The target was a peptidase A2 domain-containing protein from the Patescibacteria group, and the starting design was a 77-residue helical minibinder.

Target sequence: MQHNTYPYFHLQENIYKPWIEVRLGSPLTHKVLPHPVVALIDSGADVCFCSDALASYLGVASTKKNVKKEKFTAANNQIFTAYKINLRLYACGREYICPFFICSELPHETPIILGQKGFFTNHKILFDFPNKLMEIDTL

Starting sequence: MVSIIIKELSKLSKNDEISPSNKKFLVEQFVLLILIIIDVDDDIDDDDDEKMKKLINEAMDNYPEVKEIVKKVMKDQ

In silico complex, binder last:
């Protein structure tokens, strides 16, 4: 078990986001993002999501016509579709194969959502907003 | 769609309330995303293309890591 502490991402005076820095890679193409990006830690998401722009860079977006698309409901009750692919997630001081659903509806400032299946199944997270810290135990 | 990201990068560059280190990181991230999207989709109008080039050049001048991002993305493409 590995324990790490991460600050909330400070956007402006009273706005703090539960974002951490990650990298993504593809075990299929062996490509890795040339720079880390922020990911939203979202206990309200059933799965992990990744933008189609990042998937395109990793060389995996072209498989979407050969994959099963699944329906999801966003926080604003809009329904969208996404397709599943396994990516290498570099986060919290380690790397592992994590299922991601690729979609085009993600915010550009948070092109990755770390949800329950894939992220919270492997991490215990304490959100300490008064201290603007997140404590993450890797299981 | 790239026009939205160009607008967000412009807003971010002018934001004085964000910490310098977080601003640097998000500028680098937005430049990465712009470069990825443009490589796949070359339907960008002349006004957006001019704004994008200006913003990326300003980002390279302000943040040396942006130059490395541009180099890596161009090499990998």
């Amino acid at each position: 078990m590995q324990h790490n502490t991460y600050p909330y991402f400070h956007l402006q005076e009273n706005i703090y986001k539960p974002w951490i820095e990650v990298r993504l890679g593809s075990p299929l193409t062996h490509k890795v993002l040339p720079h880390p990006v922020v990911a939203l830690i979202d206990s309200g998401a059933d799965v992990c999501f990744c933008s189609d722009a990042l998937a395109s860079y990793l060389g995996v977006a072209s498989t979407k016509k050969n994959v099963k698309k699944e329906k999801f409901t966003a926080a604003n009750n809009q329904i969208f579709t996404a397709y599943k692919i396994n990516l290498r997630l570099y986060a919290c001081g380690r790397e592992y194969i994590c299922p991601f659903f690729i979609c085009s509806e993600l915010p550009h400032e948070t092109p990755i959502i770390l949800g329950q299946k894939g992220f919270f199944t492997n991490h215990k997270i304490l959100f300490d907003f008064p201290n603007k810290l997140m404590e993450i135990d890797t299981l | 769609m790239v026009s939205i990201i160009i607008k967000e990068l412009s807003k971010l560059s002018k934001n004085d309330e964000i910490s310098p280190s977080n601003k640097k990181f998000l500028v680098e991230q937005f430049v990465l995303l712009i470069l990825i999207i443009i490589d796949v989709d070359d339907d960008i109008d002349d006004d957006d293309d001019e704004k994008m080039k200006k913003l990326i050049n300003e980002a390279m001048d302000n943040y040396p890591e942006v130059k490395e991002i541009v180099k890596k993305v161009m090499k990998d493409q």

All structures and outcomes described here were computed, and none was measured in the laboratory.

The binder sat on the target mainly through helix 2. Its N22, F25 and L26 lay against strand residues including target F9, W19 and V38, while L33 and I36 reached the target helix bearing A53, L54 and Y57. Helix 4 met target P34, H35 and Y57, and helix 1 touched target H108. Every mutation was made in the binder and judged against the baseline, the best design up to that point.

## Design 1

L33N made predicted binding much weaker. In helix 2, the leucine had rested against target L54 and H108, whereas the variant could not be placed reliably. A short, polar amide is probably a poor substitute for leucine against this partly hydrophobic surface.

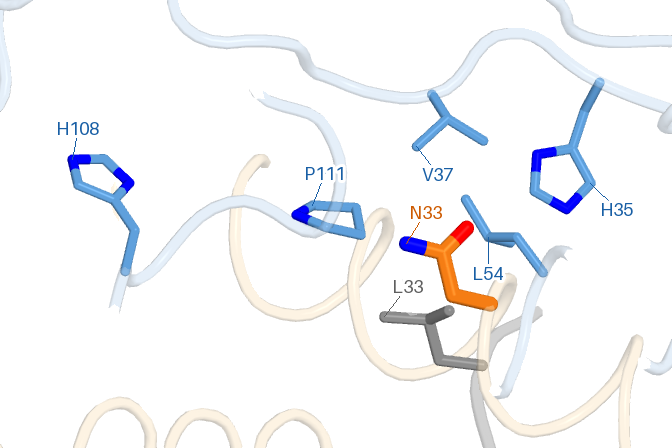
L33N near target L54 and H108, with the old side chain in gray, the new one in orange and target residues in blue. Throughout, dashed lines are the polar contacts of just the one model drawn; the text counts only contacts that most of the models share.

## Design 2

Q29S left the modelled interaction essentially unchanged. The helix 2 glutamine had hydrogen-bonded to the backbone of target V38, H108 and E109; serine only grazed the H35 to V38 stretch. New contacts from binder M1 to target S51 and P111, and from I4 to target E109, may have offset the loss. The baseline was kept.

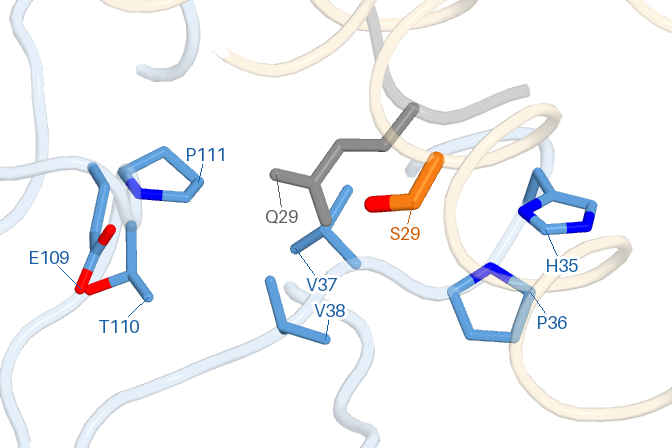
Q29S beside target H35, P36, V37 and V38.

## Design 3

With E17Y+N22L+I69H, the modelled interface deteriorated sharply, and no dependable binding mode emerged. Loop residue E17 had touched target Q12, N22 had hydrogen-bonded to the target H10 backbone, and I69 had leaned on target H35. Leucine's side chain cannot form that bond, although the loss could not be assigned to any one mutation.

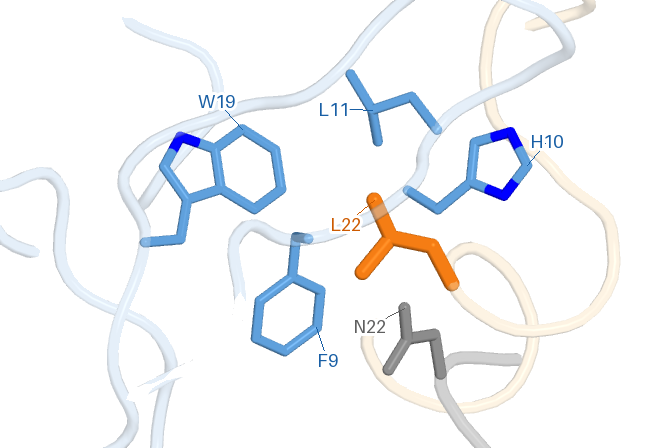
N22L among target F9, H10, L11 and W19.

## Design 4

I69Q underperformed heavily in silico. The helix 4 isoleucine had lain against target H35, and with glutamine the binder's position became uncertain. The site may need a nonpolar side chain, either for that contact or to support the binder's own fold.

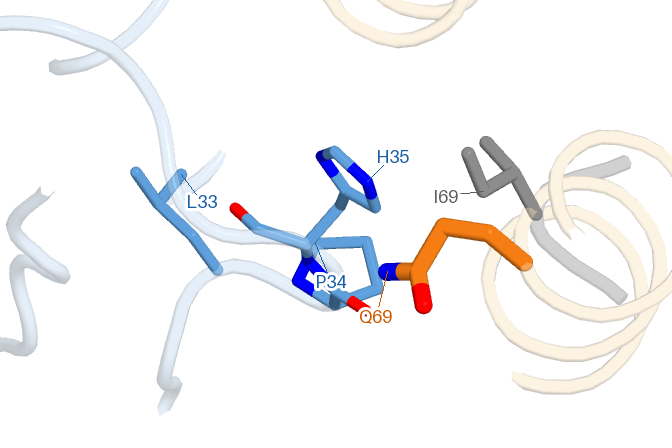
I69Q near target P34 and H35, with the variant laid onto the earlier pose.

## Design 5

Predicted binding was far weaker for F25E+L32F+L33V, which lacked a well-defined complex. F25 had covered target E21 and H35 to V38, L32 had met target P34, and L33 had met target L54 and H108. Glutamate would bring a like charge near E21, phenylalanine adds bulk and valine shortens the reach, so any of these could have contributed.

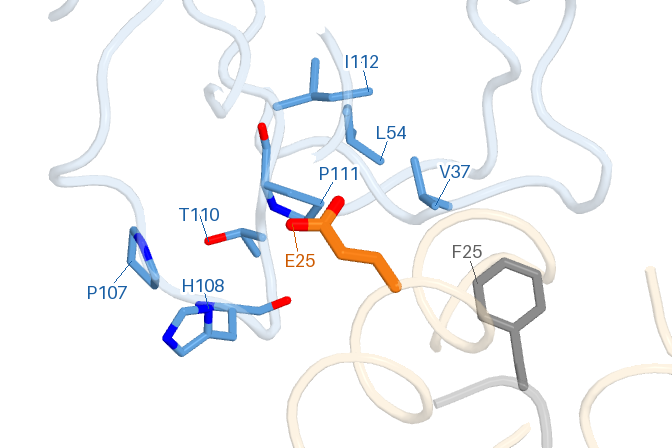
F25E, with target residues including V37, L54 and H108, and the variant laid onto the earlier pose.

## Design 6

I4F+F25W+V73D made the modelled interaction much weaker, leaving no trustworthy pose. I4 and V73 had only brushed target H108 and P34, respectively. Tryptophan may have crowded the broad contact made by F25, or aspartate may have disturbed helix 4; the effects were not separated.

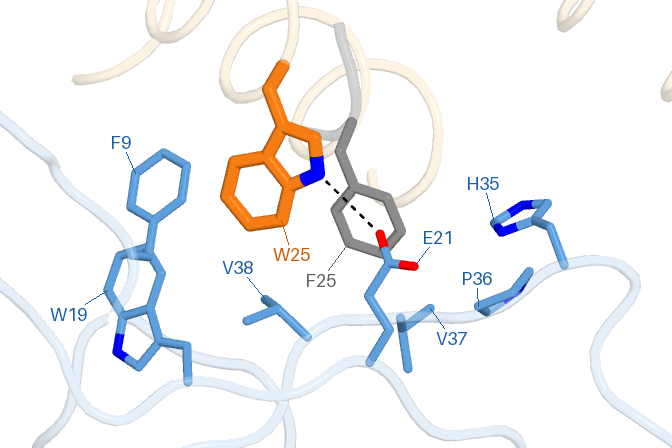
F25W beside target F9, E21 and H35 to V38.

## Design 7

K72Y caused a large deterioration of the modelled interface. The helix 4 lysine had lain against target P34, and the variant found no reliable placement. Aromatic rings often pair well with proline, so the old contact alone did not explain the result.

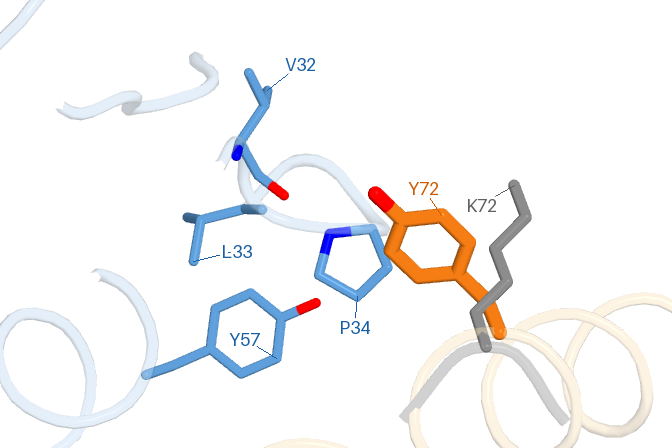
K72Y near target P34 and Y57, with the variant laid onto the earlier pose.

## Design 8

L33W underperformed in silico. The binder adopted a different pose, with tryptophan against target P34, H35 and V37 instead of L54 and H108. Taken with L33N, this suggested that the site needed both leucine's hydrophobicity and its moderate size.

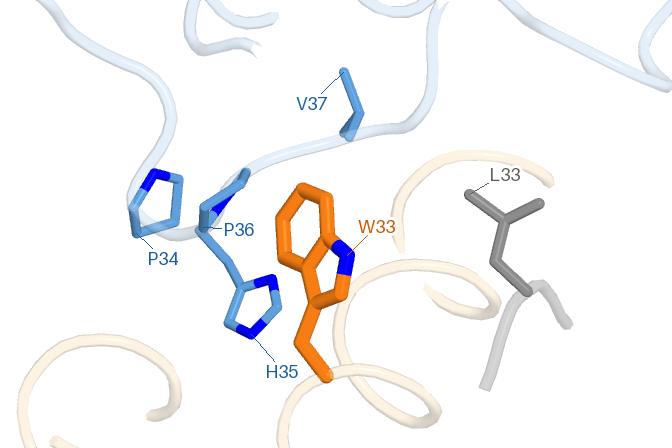
L33W beside target P34, H35 and V37, with the old binder laid onto the new pose.

## Design 9

N22Q made predicted binding much stronger. Glutamine kept the asparagine's contact with target F9 and its hydrogen bond to the H10 backbone, and added one to the Y8 backbone. The extra methylene probably let the amide reach both partners along this edge of the target. This design became the baseline.

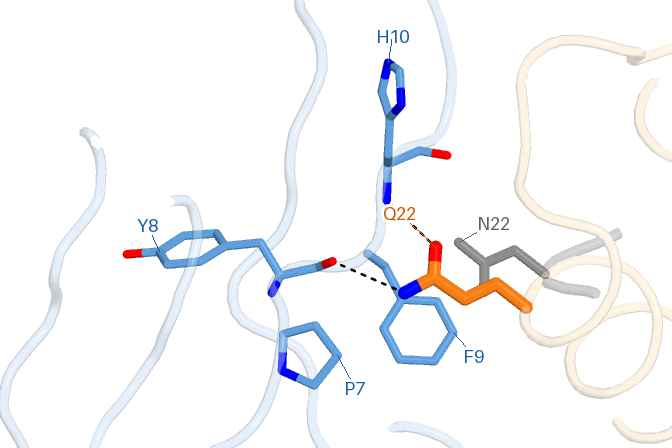
N22Q alongside target Y8, F9 and H10.

## Design 10

E8L performed about the same as the baseline in silico. The helix 1 glutamate had made no persistent target contact, whereas leucine touched target E109. A nonpolar contact with a charged loop residue apparently added little, and the mutation was not retained.

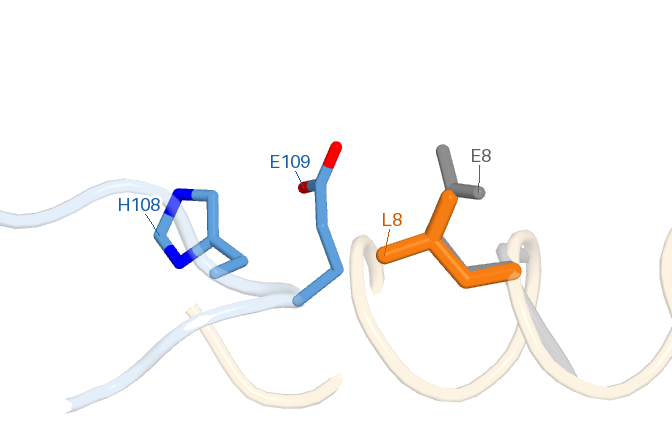
E8L next to target H108 and E109.

## Design 11

The modelled interaction got weaker with I4S+Q22R+D76M. Serine only skimmed target H108, where isoleucine had made firm contact. Arginine stayed against target F9 but lost the bonds to the Y8 and H10 backbone, and methionine stayed against target Y57 without aspartate's hydrogen bond. Binder L26 also lost contact with target W19. The missing hydrogen bonds were a plausible cause, though no mutation was isolated.

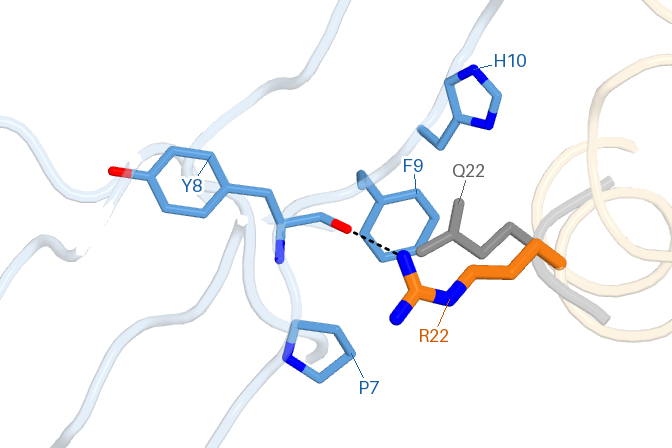
Q22R alongside target Y8, F9 and H10.

## Design 12

For L26W, predicted binding was much weaker. The helix 2 leucine had nestled against target F9 and W19, and the variant gave no credible arrangement. The indole was probably too large for the space beside these aromatic residues.

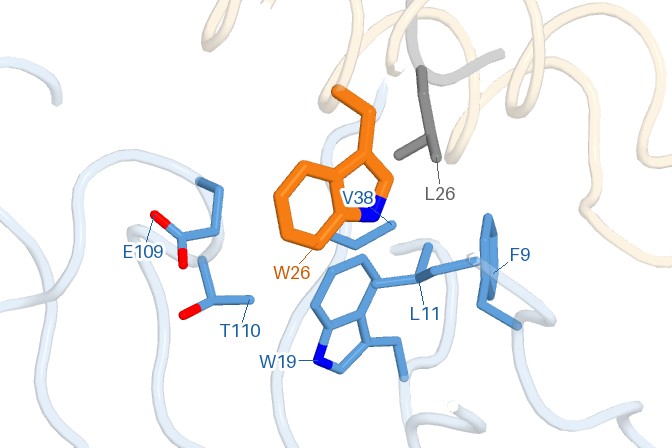
L26W near target F9, W19 and V38, with the variant laid onto the earlier pose.

## Design 13

The modelled interface deteriorated markedly with L32H. Leucine had covered target P34 and H35, while histidine left the binder's placement unresolved. A flat, polar ring apparently suited this loop less well than an aliphatic side chain.

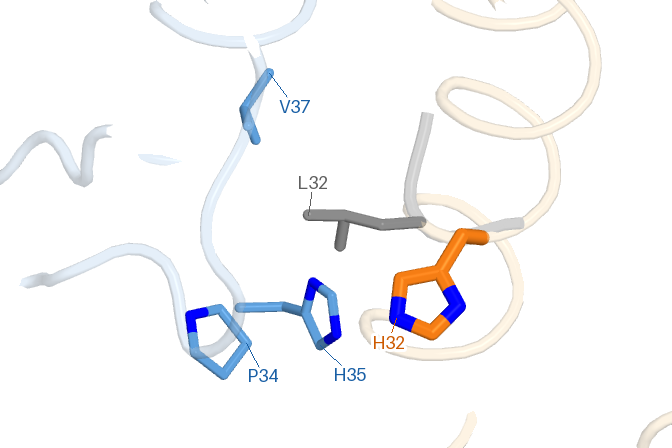
L32H beside target P34, H35 and V37.

## Design 14

E17Q+I18V+E28R underperformed by a wide margin in silico, without a convincing pose. In the baseline, E17 touched target Q12 and bonded to the E13 backbone, I18 lay against target L11, and E28 hydrogen-bonded to target H35. The charge reversal at 28 was the most drastic change, but the subtler loop mutations could also have mattered.

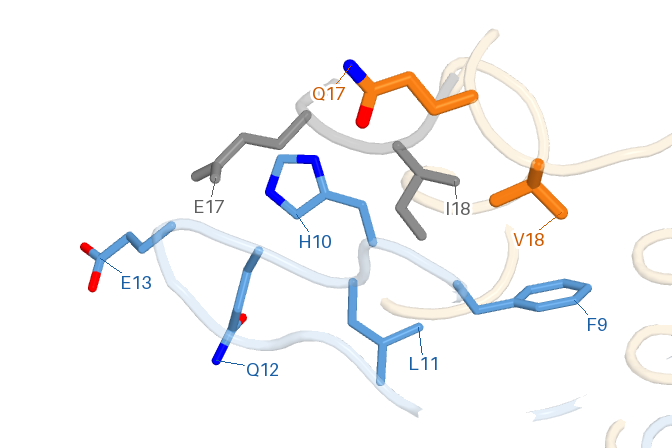
E17Q+I18V near target L11, Q12 and E13, with the variant laid onto the earlier pose.

## Design 15

I18R+Q29D+L32T made the modelled interaction far weaker. The pose shifted, and arginine traded isoleucine's nonpolar contact with target L11 for a bond to its backbone and a contact with H10. Aspartate kept the bond to the target V38 backbone but sat close to target E21, a likely repulsion. Threonine met target H35 and V37 but lost P34. Binder N15 and E17 lost their holds on target L11 to E13, and new contacts with target V37, E109 and P111 evidently did not compensate.

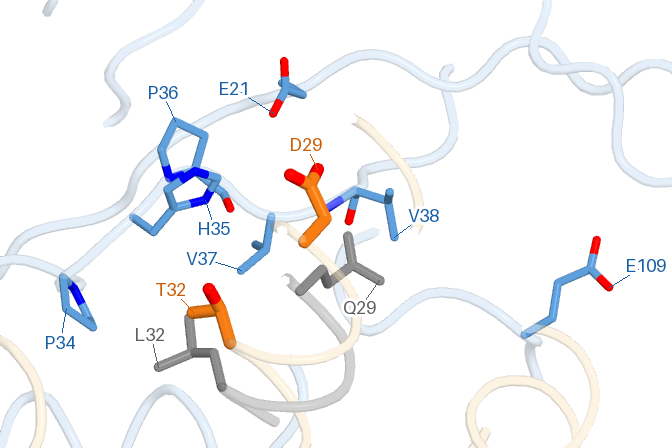
Q29D+L32T near target E21 and P34 to V38.

## Design 16

F25I+Q29S+Q77S outperformed the baseline in silico. Isoleucine kept phenylalanine's contacts with target F9 and E21 but gave up H35 to V38. Serine lay against target V37 and V38 and retained the bond to the V38 backbone, while position 77 made no lasting contact before or after. Binder L26 gained target V38, L32 gained V37, and M1 gained S51. Smaller side chains may have let helix 2 settle closer. Q29S alone had been neutral in the starting design, and no single mutation could be credited here. All three were carried forward.

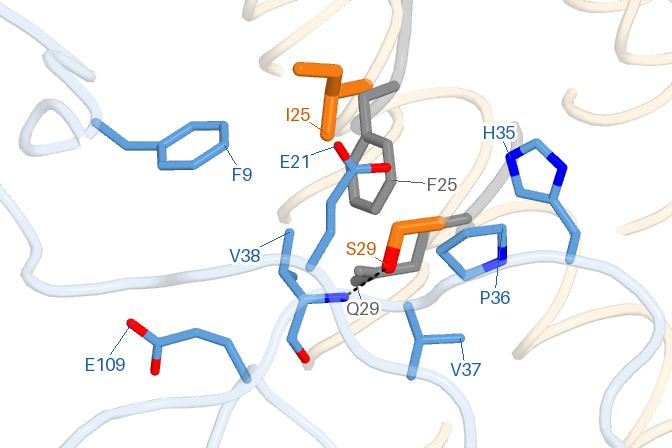
F25I+Q29S among target F9, E21, V37 and V38.

## Final design and target preferences

Design 16, carrying N22Q+F25I+Q29S+Q77S, was the best overall. Its interface was modelled with confidence, and its predicted binding was much stronger than that of the starting design.

Final sequence: MVSIIIKELSKLSKNDEISPSQKKILVESFVLLILIIIDVDDDIDDDDDEKMKKLINEAMDNYPEVKEIVKKVMKDS

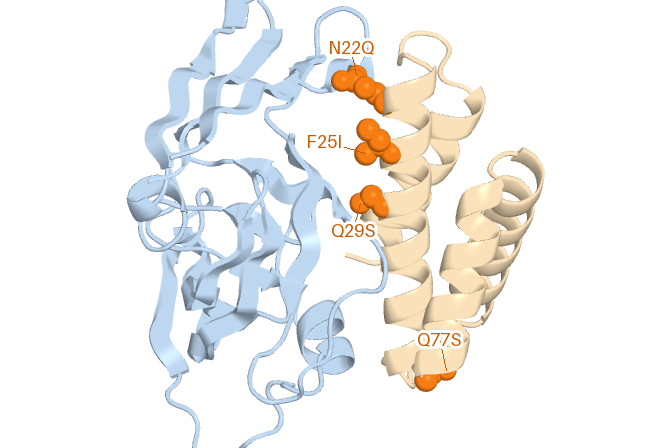
The final complex, with the target in pale blue, the binder in pale orange and side chains that differ from the start as orange spheres.

The predictions favored a binder anchored by helix 2, with glutamine at 22 bonding to the backbone of target Y8 and H10. They favored leucine at 26 against target F9 and W19, at 32 against P34 and H35, and at 33, which ended beside P111. Isoleucine at 25 worked together with serine at 29, a small neutral residue bonding to the target V38 backbone. In helix 4, I69 and K72 were best left against target H35 and P34. The hydrogen bonds from binder E17, E28 and D76 appeared worth keeping, although these residues were changed only in combination.

The predictions disfavored tryptophan at 26 or 33, tyrosine at 72, and the polar replacements tried at 32, 33 and 69. Acidic side chains at 25 or 29, near target E21, were also suspect, on the less direct evidence of combined mutations.